Substitutions in a nanobody directed at a Tistrella Ner-domain protein

The target is a Ner winged helix-turn-helix DNA-binding domain-containing protein from Tistrella, and the sequence used may be one domain of it. The site considered here consists of helical segments and their adjoining loops, with a mixture of charged, polar and nonpolar side chains. The binder is a 125-residue nanobody (VHH) with three binding loops, CDR1, CDR2 and CDR3.

Target sequence: MTLSVPTDPYVRTAWIVMQLRLRNTSLAEIARAHGWSKSVVSQALRSPLYLQEVAIADALDLTPEALFPERYDAAGHRRHPVKSTARSGGRNVEGKRPRRHAGAA

Starting nanobody sequence: AVQLQASGGGFVQPGGSLRLSCAASGFTFSYKIMGWFRQAPGKEREFVSAIYLNGGDTYYADSVKGRFTISRDNSKNTVYLQMNSLRAEDTATYYCAARNVGLFPPSDEEAYRYWGQGTQVTVSS

This is the structural model for those sequences.
């Protein structure tokens, strides 16, 4: 089954939120799992933030090219830098740690 | 195509150790929650352990805490289960599984979309 991703950016944003909810996940949960702020994940819906864009697409079982086709050329090459510059308490988004817990003990 | 290939099973005496491996392909491994489940003949499949992205949070069933250690190597697309102090009741087919990030507990097997074919562990004198 192939999902039909909306082409209009505003419709696509709402569609992504709906699809995540149907899968019992959210932009916030993606952020938490990766140690990112929710705001940087939300920003990827409208701006080319590669790491977050890939994570959102992965949560929907889509390629980033399928979800954000305007960010890729006809050969499938990304039109924008692959490094994320979004901040979450540091110089890169991967530096933020997930929520700590004591495990089962 | 997604593949999860579990290996490392075998026969071992009580008190022994085994290390299971699960090599993954066909998805972005570093973005998945990885889990181990097991099923003994005639019993329901049960949760063993799970590990979040990049070796972050780990979770264990009460029955294996302190004896089993889950780990992952994202550079090799592989999740591991080190099983120490094995007991007869650990005898089962062990399955690795992968799921997307989400709000369901790490023990919720229905949240795991991809499943390996399993590796047999037999603990017997």
């Amino acid at each position: 089954m192939t999902l039909s991703v909306p082409t209009d950016p505003y419709v696509r944003t709402a569609w992504i939120v709906m699809q995540l909810r149907l899968r019992n996940t959210s932009l916030a949960e993606i952020a938490r799992a990766h140690g990112w702020s929710k705001s940087v994940v939300s920003q990827a819906l409208r701006s080319p933030l590669y790491l977050q864009e890939v994570a959102i697409a992965d949560a929907l079982d889509l390629t980033p090219e399928a979800l954000f086709p305007e960010r890729y050329d006809a050969a499938g090459h990304r039109r924008h830098p692959v490094k994320s510059t979004a901040r979450s308490g540091g110089r890169n988004v991967e530096g933020k740690r997930p929520r700590r817990h004591a495990g089962a003990a | 195509a997604v593949q999860l290939q579990a290996s490392g099973g075998g026969f071992v005496q009580p008190g022994g150790s085994l290390r299971l491996s699960c090599a993954a392909s066909g998805f972005t491994f570093s973005y998945k929650i990885m889990g181990w489940f097991r099923q003994a003949p005639g019993k329901e499949r049960e949760f063993v352990s799970a590990i979040y992205l990049n070796g972050g949070d780990t979770y264990y069933a009460d029955s294996v805490k302190g004896r089993f250690t889950i780990s992952r190597d994202n550079s090799k697309n592989t999740v591991y289960l080190q099983m120490n102090s094995l007991r007869a009741e650990d005898t089962a087919t062990y399955y690795c599984a992968a799921r997307n990030v989400g709000l369901f507990p790490p023990s919720d097997e229905e949240a795991y979309r991809y499943w390996g074919q399993g590796t047999q562990v037999t603990v017997s004198s």

All structures, and all verdicts on whether binding rises, falls or holds steady, come from computation rather than measurement. Residues are numbered sequentially along each chain, not by an antibody scheme. Every substitution is in the nanobody, and each variant is built on and compared with the baseline, the best design up to that point. The first baseline is the starting sequence, which has no reliable placement on the target.

1. Thr58→Leu replaces a small polar side chain in CDR2 with a larger nonpolar one. The threonine's contacts are unknown because the starting design cannot be placed. The variant comes out about level in the prediction and is not kept. Leu58 makes no consistent contact with the target, which may be why the substitution matters little.

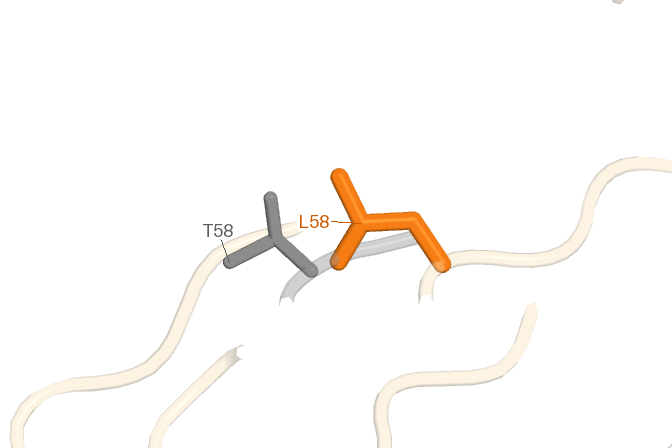
Thr58→Leu is shown with the old side chain in gray and the new one in orange; target residues, blue in the close-ups, are too distant to appear here. Only one of the repeated predictions is pictured each time, with dashes for its possible hydrogen bonds; the text goes by what most predictions agree on, which may be fewer bonds.

2. Asn100→Asp puts a negative charge in CDR3, again at a residue with no assignable partners. In the prediction this variant comes out behind, and Asn100 stays. The complex remains uncertain, so contacts cannot explain the loss. Since the two side chains are nearly the same size, charge or the loss of a hydrogen-bond donor is a likelier cause than bulk.

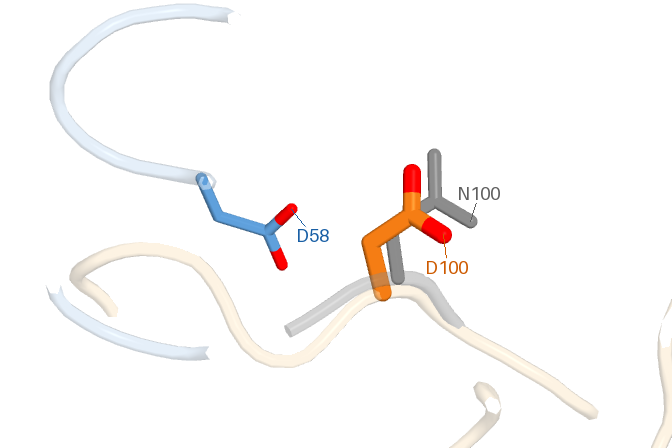
Asn100→Asp is shown near target Asp58, with the earlier binder superimposed on the variant's pose.

3. Tyr31→Val in CDR1 and Gly102→Asp in CDR3 remove an aromatic ring and add an acidic side chain. Neither original residue has known contacts. The pair comes out behind in the prediction and is dropped. No dependable binding arrangement emerges, and the loss cannot be assigned to either substitution.

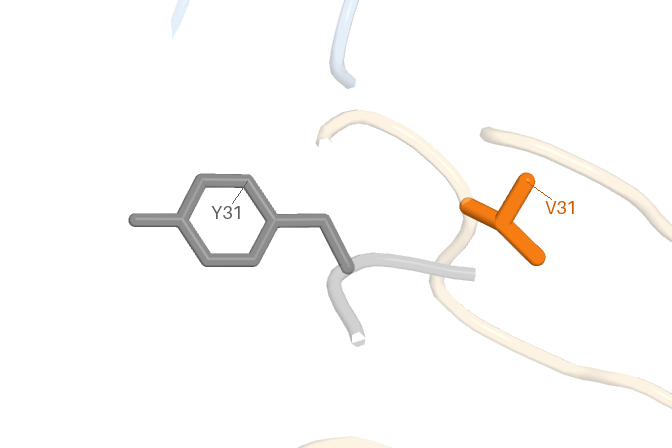
Tyr31→Val is shown with the earlier binder superimposed on the variant's pose and no target residue close enough to draw.

4. Asn100→Ile and Leu103→Val place branched nonpolar side chains at two CDR3 positions whose original contacts are undefined. The prediction puts the variant roughly even with the baseline, which is retained. In the variant's model, Ile100 rests against target Thr25. Val103 lies against target Asn24 and Glu29, and its backbone hydrogen-bonds to that of target Asn24. These contacts bring no clear predicted gain, for reasons they do not reveal.

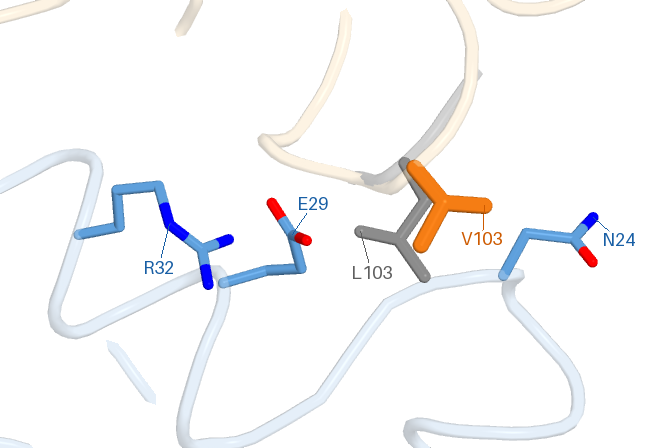
Leu103→Val is shown with target Asn24, Glu29 and Arg32.

5. Tyr31→Leu exchanges the CDR1 tyrosine, whose partners are unknown, for a smaller aliphatic residue. This variant comes out ahead in the prediction and becomes the baseline. The nanobody now has a defined position, with Leu31 against target Asp58. Leucine may be easier to accommodate with the loops as they stand, although that contact alone does not explain the gain.

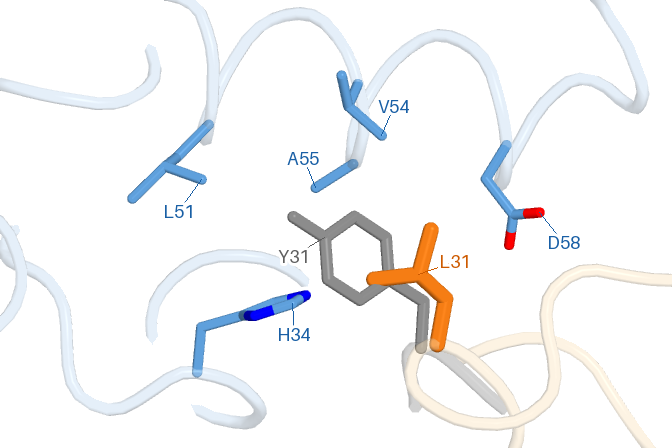
Tyr31→Leu is shown with target His34, Leu51, Val54, Ala55 and Asp58.

6. Leu53→Trp enlarges a CDR2 residue that sits against target Ala33 and His34. The variant falls far behind in the prediction and is discarded. It can no longer be placed reliably. A likely reason is that CDR2 approaches this helix too closely to leave room for an indole ring.

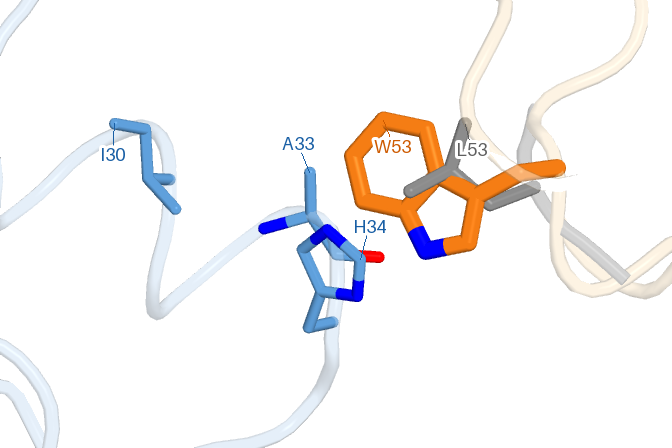
Leu53→Trp is overlaid on the earlier pose beside target Ile30, Ala33 and His34.

7. Gly102→Ala and Arg113→Ile both alter CDR3. Gly102 only grazes target Asn24, Thr25 and Glu29, while Arg113 forms a salt bridge with target Asp61. Together the substitutions come out far behind in the prediction, and neither is kept. The variant has no well-defined pose. Isoleucine cannot maintain the salt bridge, and alanine may restrict a backbone shape that glycine allows, so either could be responsible.

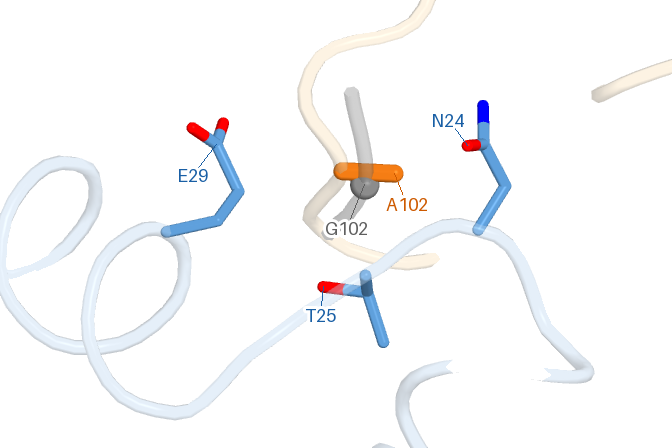
Gly102→Ala is overlaid on the earlier pose beside target Asn24, Thr25 and Glu29.

8. Lys32→Tyr in CDR1 accompanies Phe104→Ser in CDR3. In the baseline, Lys32 makes a salt bridge with target Asp58 and Phe104 leans on target Asn24. The prediction leaves this variant far behind, so the baseline stands. Its position on the target is uncertain. Losing the positive charge opposite the aspartate is a plausible cause, though the serine's effect is not separated from it.

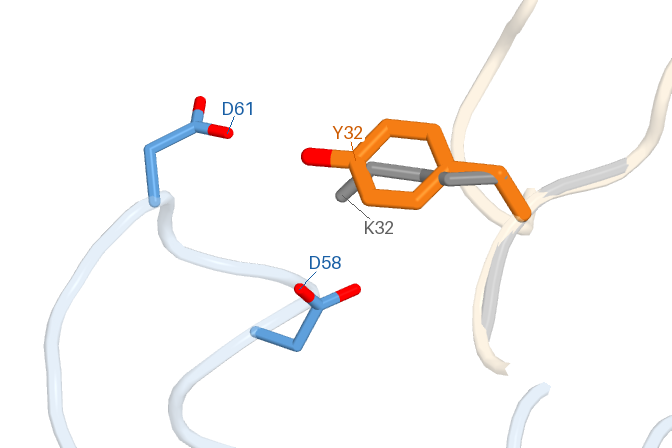
Lys32→Tyr is overlaid on the earlier pose beside target Asp58 and Asp61.

9. Phe104→Asn replaces the ring that leans on target Asn24 with a small amide. The variant comes out far ahead in the prediction, and Asn104 is carried forward. It hydrogen-bonds to target Asn24, and in CDR2 the nanobody's Asp57 gains a salt bridge with target Arg32. An amide probably suits this polar loop better than a phenyl ring does, and the added salt bridge suggests that the wider interface also settles.

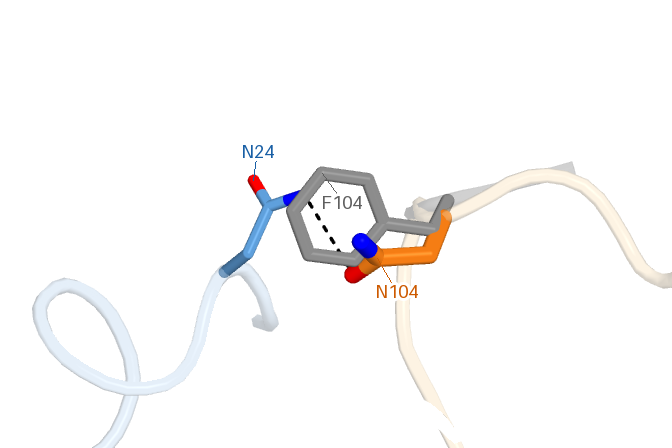
Phe104→Asn is shown with target Asn24.

10. Val101→Leu and Gly102→Arg enlarge adjacent CDR3 residues. Val101 nestles against target Glu29, Ile30 and Ala33 and makes a backbone hydrogen bond to target Thr25, while Gly102 brushes target Asn24, Thr25 and Glu29. This combination ends up far behind in the prediction and is set aside. No trustworthy pose remains. Extra bulk at either position may prevent the loop from lying close to the target.

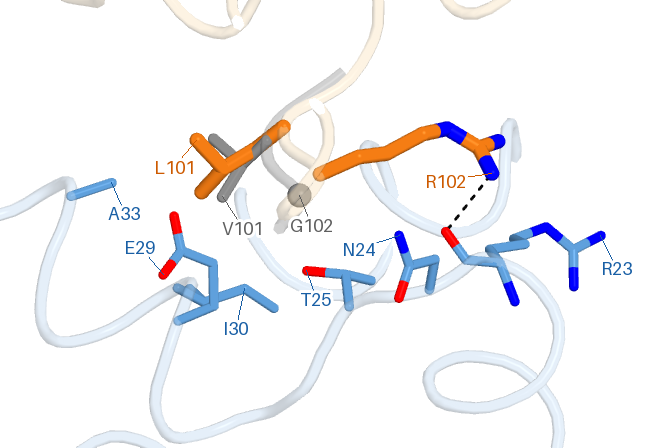
Val101→Leu and Gly102→Arg are shown with target Arg23, Asn24, Thr25, Glu29, Ile30 and Ala33.

11. Tyr52→Leu in CDR2 is paired with Gly102→Asp. Both original residues make only light contact, Tyr52 with target Arg32 and Gly102 with target Asn24, Thr25 and Glu29. In the prediction the pair comes out far behind, leaving the baseline unchanged. The variant cannot be positioned with confidence. Aspartate may crowd the loop or repel target Glu29, but loss of the tyrosine ring could also contribute.

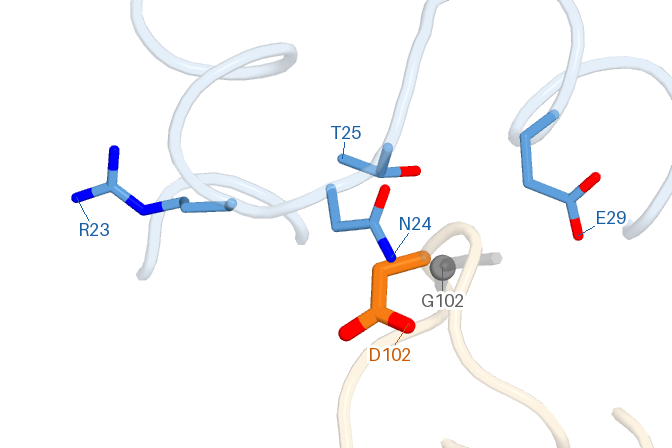
Gly102→Asp is overlaid on the earlier pose beside target Arg23, Asn24, Thr25 and Glu29.

12. Leu31→Tyr returns the starting residue to CDR1, and Leu53→Pro alters CDR2. Leu31 contacts target Val54 and Asp58, and Leu53 contacts target Ala33 and His34. The variant comes out ahead in the prediction, and both substitutions enter the baseline. Tyr31 spans target His34, Val54, Ala55 and Asp58, while Pro53 keeps the leucine's partners. Elsewhere in the nanobody, Thr28 gains a hydrogen bond to target Asp58, Tyr52 settles against target Ala33, and Asn54 hydrogen-bonds to the backbone of target Arg32. Because leucine is favored over tyrosine at position 31 in variant 5, proline may supply the gain by shaping CDR2, or it may create a setting in which tyrosine fits. Proline is not tested alone.

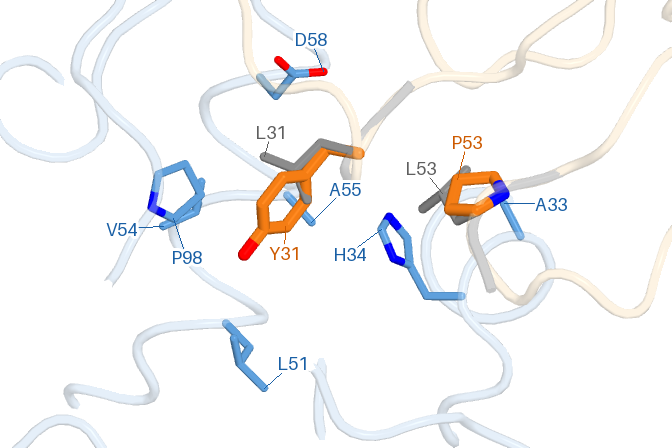
Leu31→Tyr and Leu53→Pro are shown near target Ala33, His34, Val54, Ala55 and Asp58, with the earlier binder superimposed on the variant's pose.

13. Asn54→Tyr changes a CDR2 residue that hydrogen-bonds to the backbone of target Arg32 and Ala33. Asn54 also bonds to target Ala33 through its own backbone and fits against target Ala33 and His34. The prediction places the variant far behind, and Asn54 is retained. Tyr54 merely skims target His34, and the hydrogen bonds are gone. The short amide appears to reach the target backbone with a geometry that a large ring cannot reproduce.

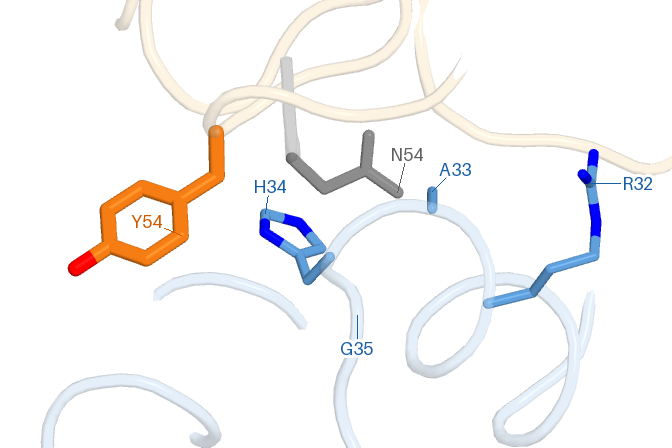
Asn54→Tyr is shown with target Arg32, Ala33, His34 and Gly35.

14. Tyr52→Val and Asn100→Asp alter a ring that rests on target Ala33 and an amide that hydrogen-bonds to target Asp61. The variant comes out far behind in the prediction and is not adopted. It has no reliable pose. Asp100 would put a negative charge next to target Asp61, and repulsion there would also fit the loss in variant 2. Shrinking Tyr52 may add to the cost.

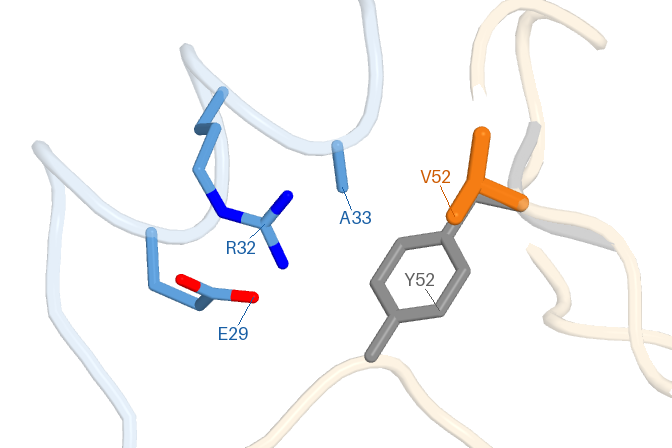
Tyr52→Val is overlaid on the earlier pose beside target Glu29, Arg32 and Ala33.

15. Phe27→Leu and Tyr31→Trp both lie in CDR1. Phe27 has no persistent target contact, whereas Tyr31 covers target His34, Val54, Ala55 and Asp58. The result is about level in the prediction, and the baseline stays. Leu27 likewise makes no lasting contact, and Trp31 keeps the tyrosine's partners while also reaching target Leu51. This patch seems to have room for a larger ring, without a clear benefit in this pairing.

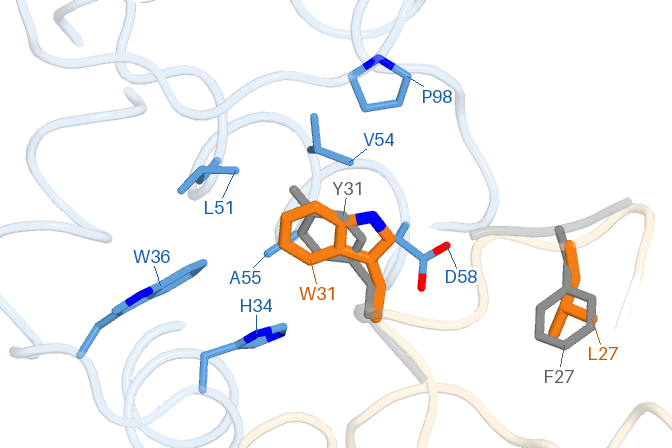
Tyr31→Trp and Phe27→Leu are shown with target residues including His34, Trp36, Leu51, Val54, Ala55 and Asp58.

16. Tyr31→Leu is combined with Val101→Phe. Tyr31 lies across target His34, Val54, Ala55 and Asp58. Val101 fits against target Glu29, Ile30 and Ala33, with its backbone bonded to target Thr25. In the prediction this variant lands far behind, and both substitutions are dropped. Its placement is unresolved. Leu31 is compatible with a defined pose in earlier baselines, which points to crowding by Phe101, although removing the tyrosine may also be costly now that Pro53 is present.

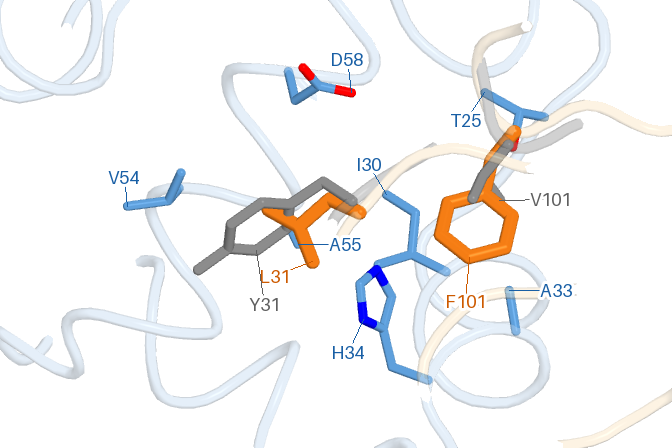
Tyr31→Leu and Val101→Phe are overlaid on the earlier pose beside target Thr25, Ile30, Ala33, His34, Val54, Ala55 and Asp58.

17. Thr28→His changes the CDR1 residue that hydrogen-bonds to target Asp58, and Asn54→Gln lengthens the amide bonded to the backbone of target Arg32 and Ala33. The pair comes out far behind in the prediction and is not kept. The nanobody shifts, leaving His28 in faint contact with target Asp58 and Gln54 in faint contact with target His34. Taken with variant 13, this suggests that side-chain length matters at position 54, though the histidine may share responsibility.

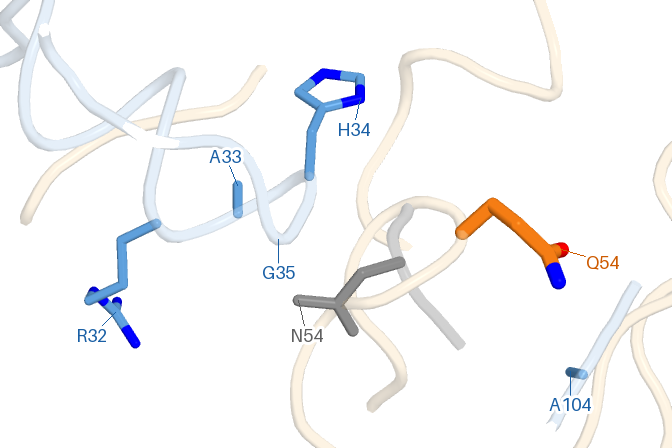
Asn54→Gln is shown with target residues including Arg32, Ala33, His34 and Gly35.

18. Asn104→Trp puts a large aromatic group in place of the amide that hydrogen-bonds to target Asn24. The prediction has the variant far behind, so Asn104 remains. No credible pose is obtained. As with phenylalanine at this position, a bulky ring appears to be a poorer partner for the target's polar loop than a compact amide.

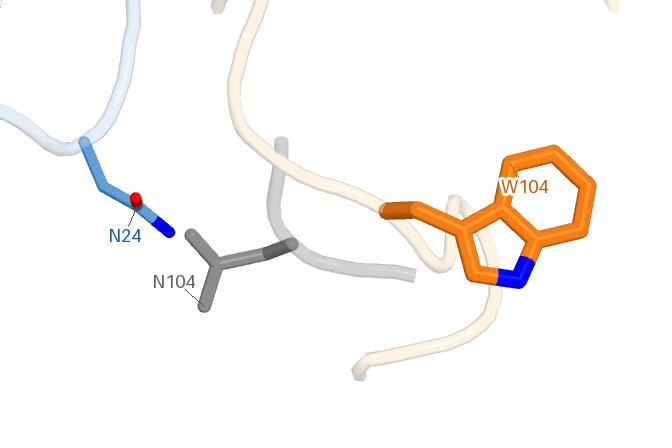
Asn104→Trp is overlaid on the earlier pose beside target Asn24.

19. Thr28→Leu in CDR1 comes with Leu103→Lys in CDR3. Thr28 hydrogen-bonds to target Asp58, while Leu103 lies against target Asn24 and Glu29 and shares a backbone-to-backbone hydrogen bond with that asparagine. The variant comes out ahead in the prediction and becomes the baseline. Leu28 loses the hydrogen bond and only grazes target Val54 and Asp58. Lys103 preserves its predecessor's contacts and adds one with target Thr25. A positive charge near target Glu29 may help, although no salt bridge is seen and neither substitution is tested alone.

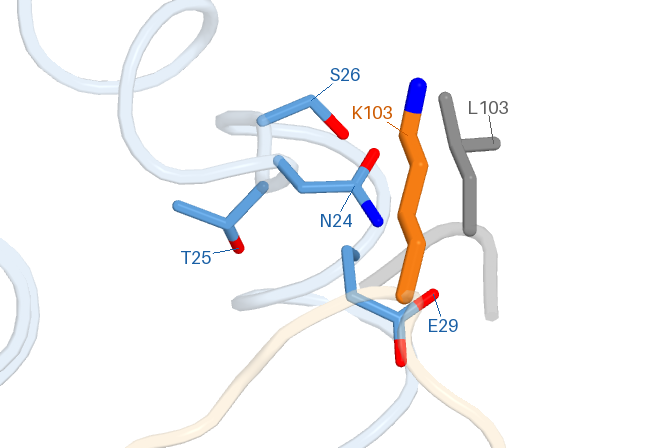
Leu103→Lys is shown with target Asn24, Thr25, Ser26 and Glu29.

Variant 19 is the best design overall. It comes out far ahead of the start in the prediction, and its interface is modelled with confidence. It differs from the start by Thr28→Leu, Leu53→Pro, Leu103→Lys and Phe104→Asn, with position 31 back at tyrosine.

Final nanobody sequence: AVQLQASGGGFVQPGGSLRLSCAASGFLFSYKIMGWFRQAPGKEREFVSAIYPNGGDTYYADSVKGRFTISRDNSKNTVYLQMNSLRAEDTATYYCAARNVGKNPPSDEEAYRYWGQGTQVTVSS

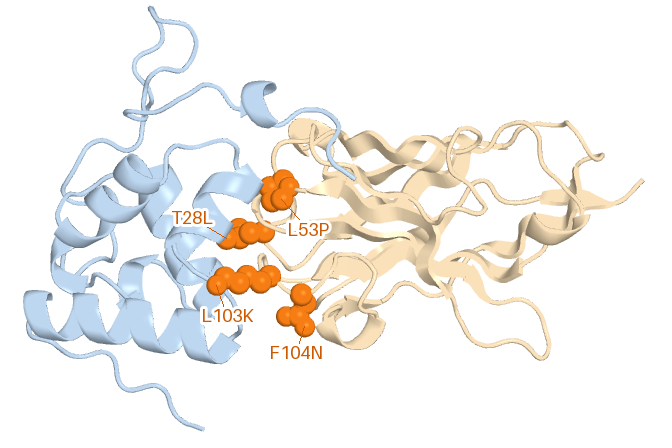
The whole final complex is shown with the target in pale blue, the nanobody in pale orange and the side chains that differ from the start as orange spheres.

Against this target, the predictions favor a binder that complements the site's charges and fits closely against its helices. The nanobody's Lys32 pairs with target Asp58, its Arg113 with target Asp61, and its Asp57 with target Arg32, although none of these salt bridges is tested in isolation. Alongside Pro53, an aromatic residue at binder position 31 covers target His34, Val54, Ala55 and Asp58, with tyrosine sufficient and tryptophan apparently tolerated. In CDR2, Tyr52 hydrogen-bonds to target Arg32 and rests against it and target Ala33, while the compact Pro53 fits over target Ala33 and His34.

The predictions also favor short, neutral amides at the polar contacts: binder Asn54 for the backbone of target Arg32 and Ala33, binder Asn100 for target Asp61, and binder Asn104 for target Asn24. Between the last two, the favored CDR3 has a small nonpolar Val101 against target Glu29, Ile30 and Ala33, a glycine at 102, and Lys103 with its backbone bonded to target Asn24.

The clearest things to avoid, on the computed evidence of single substitutions, are large aromatic side chains at binder positions 53, 54 and 104 and a negative charge at 100. Paired substitutions argue less directly against lengthening the binder's Asn54, enlarging Val101 or Gly102, shrinking Tyr52, or removing the positive charge of Lys32 or Arg113.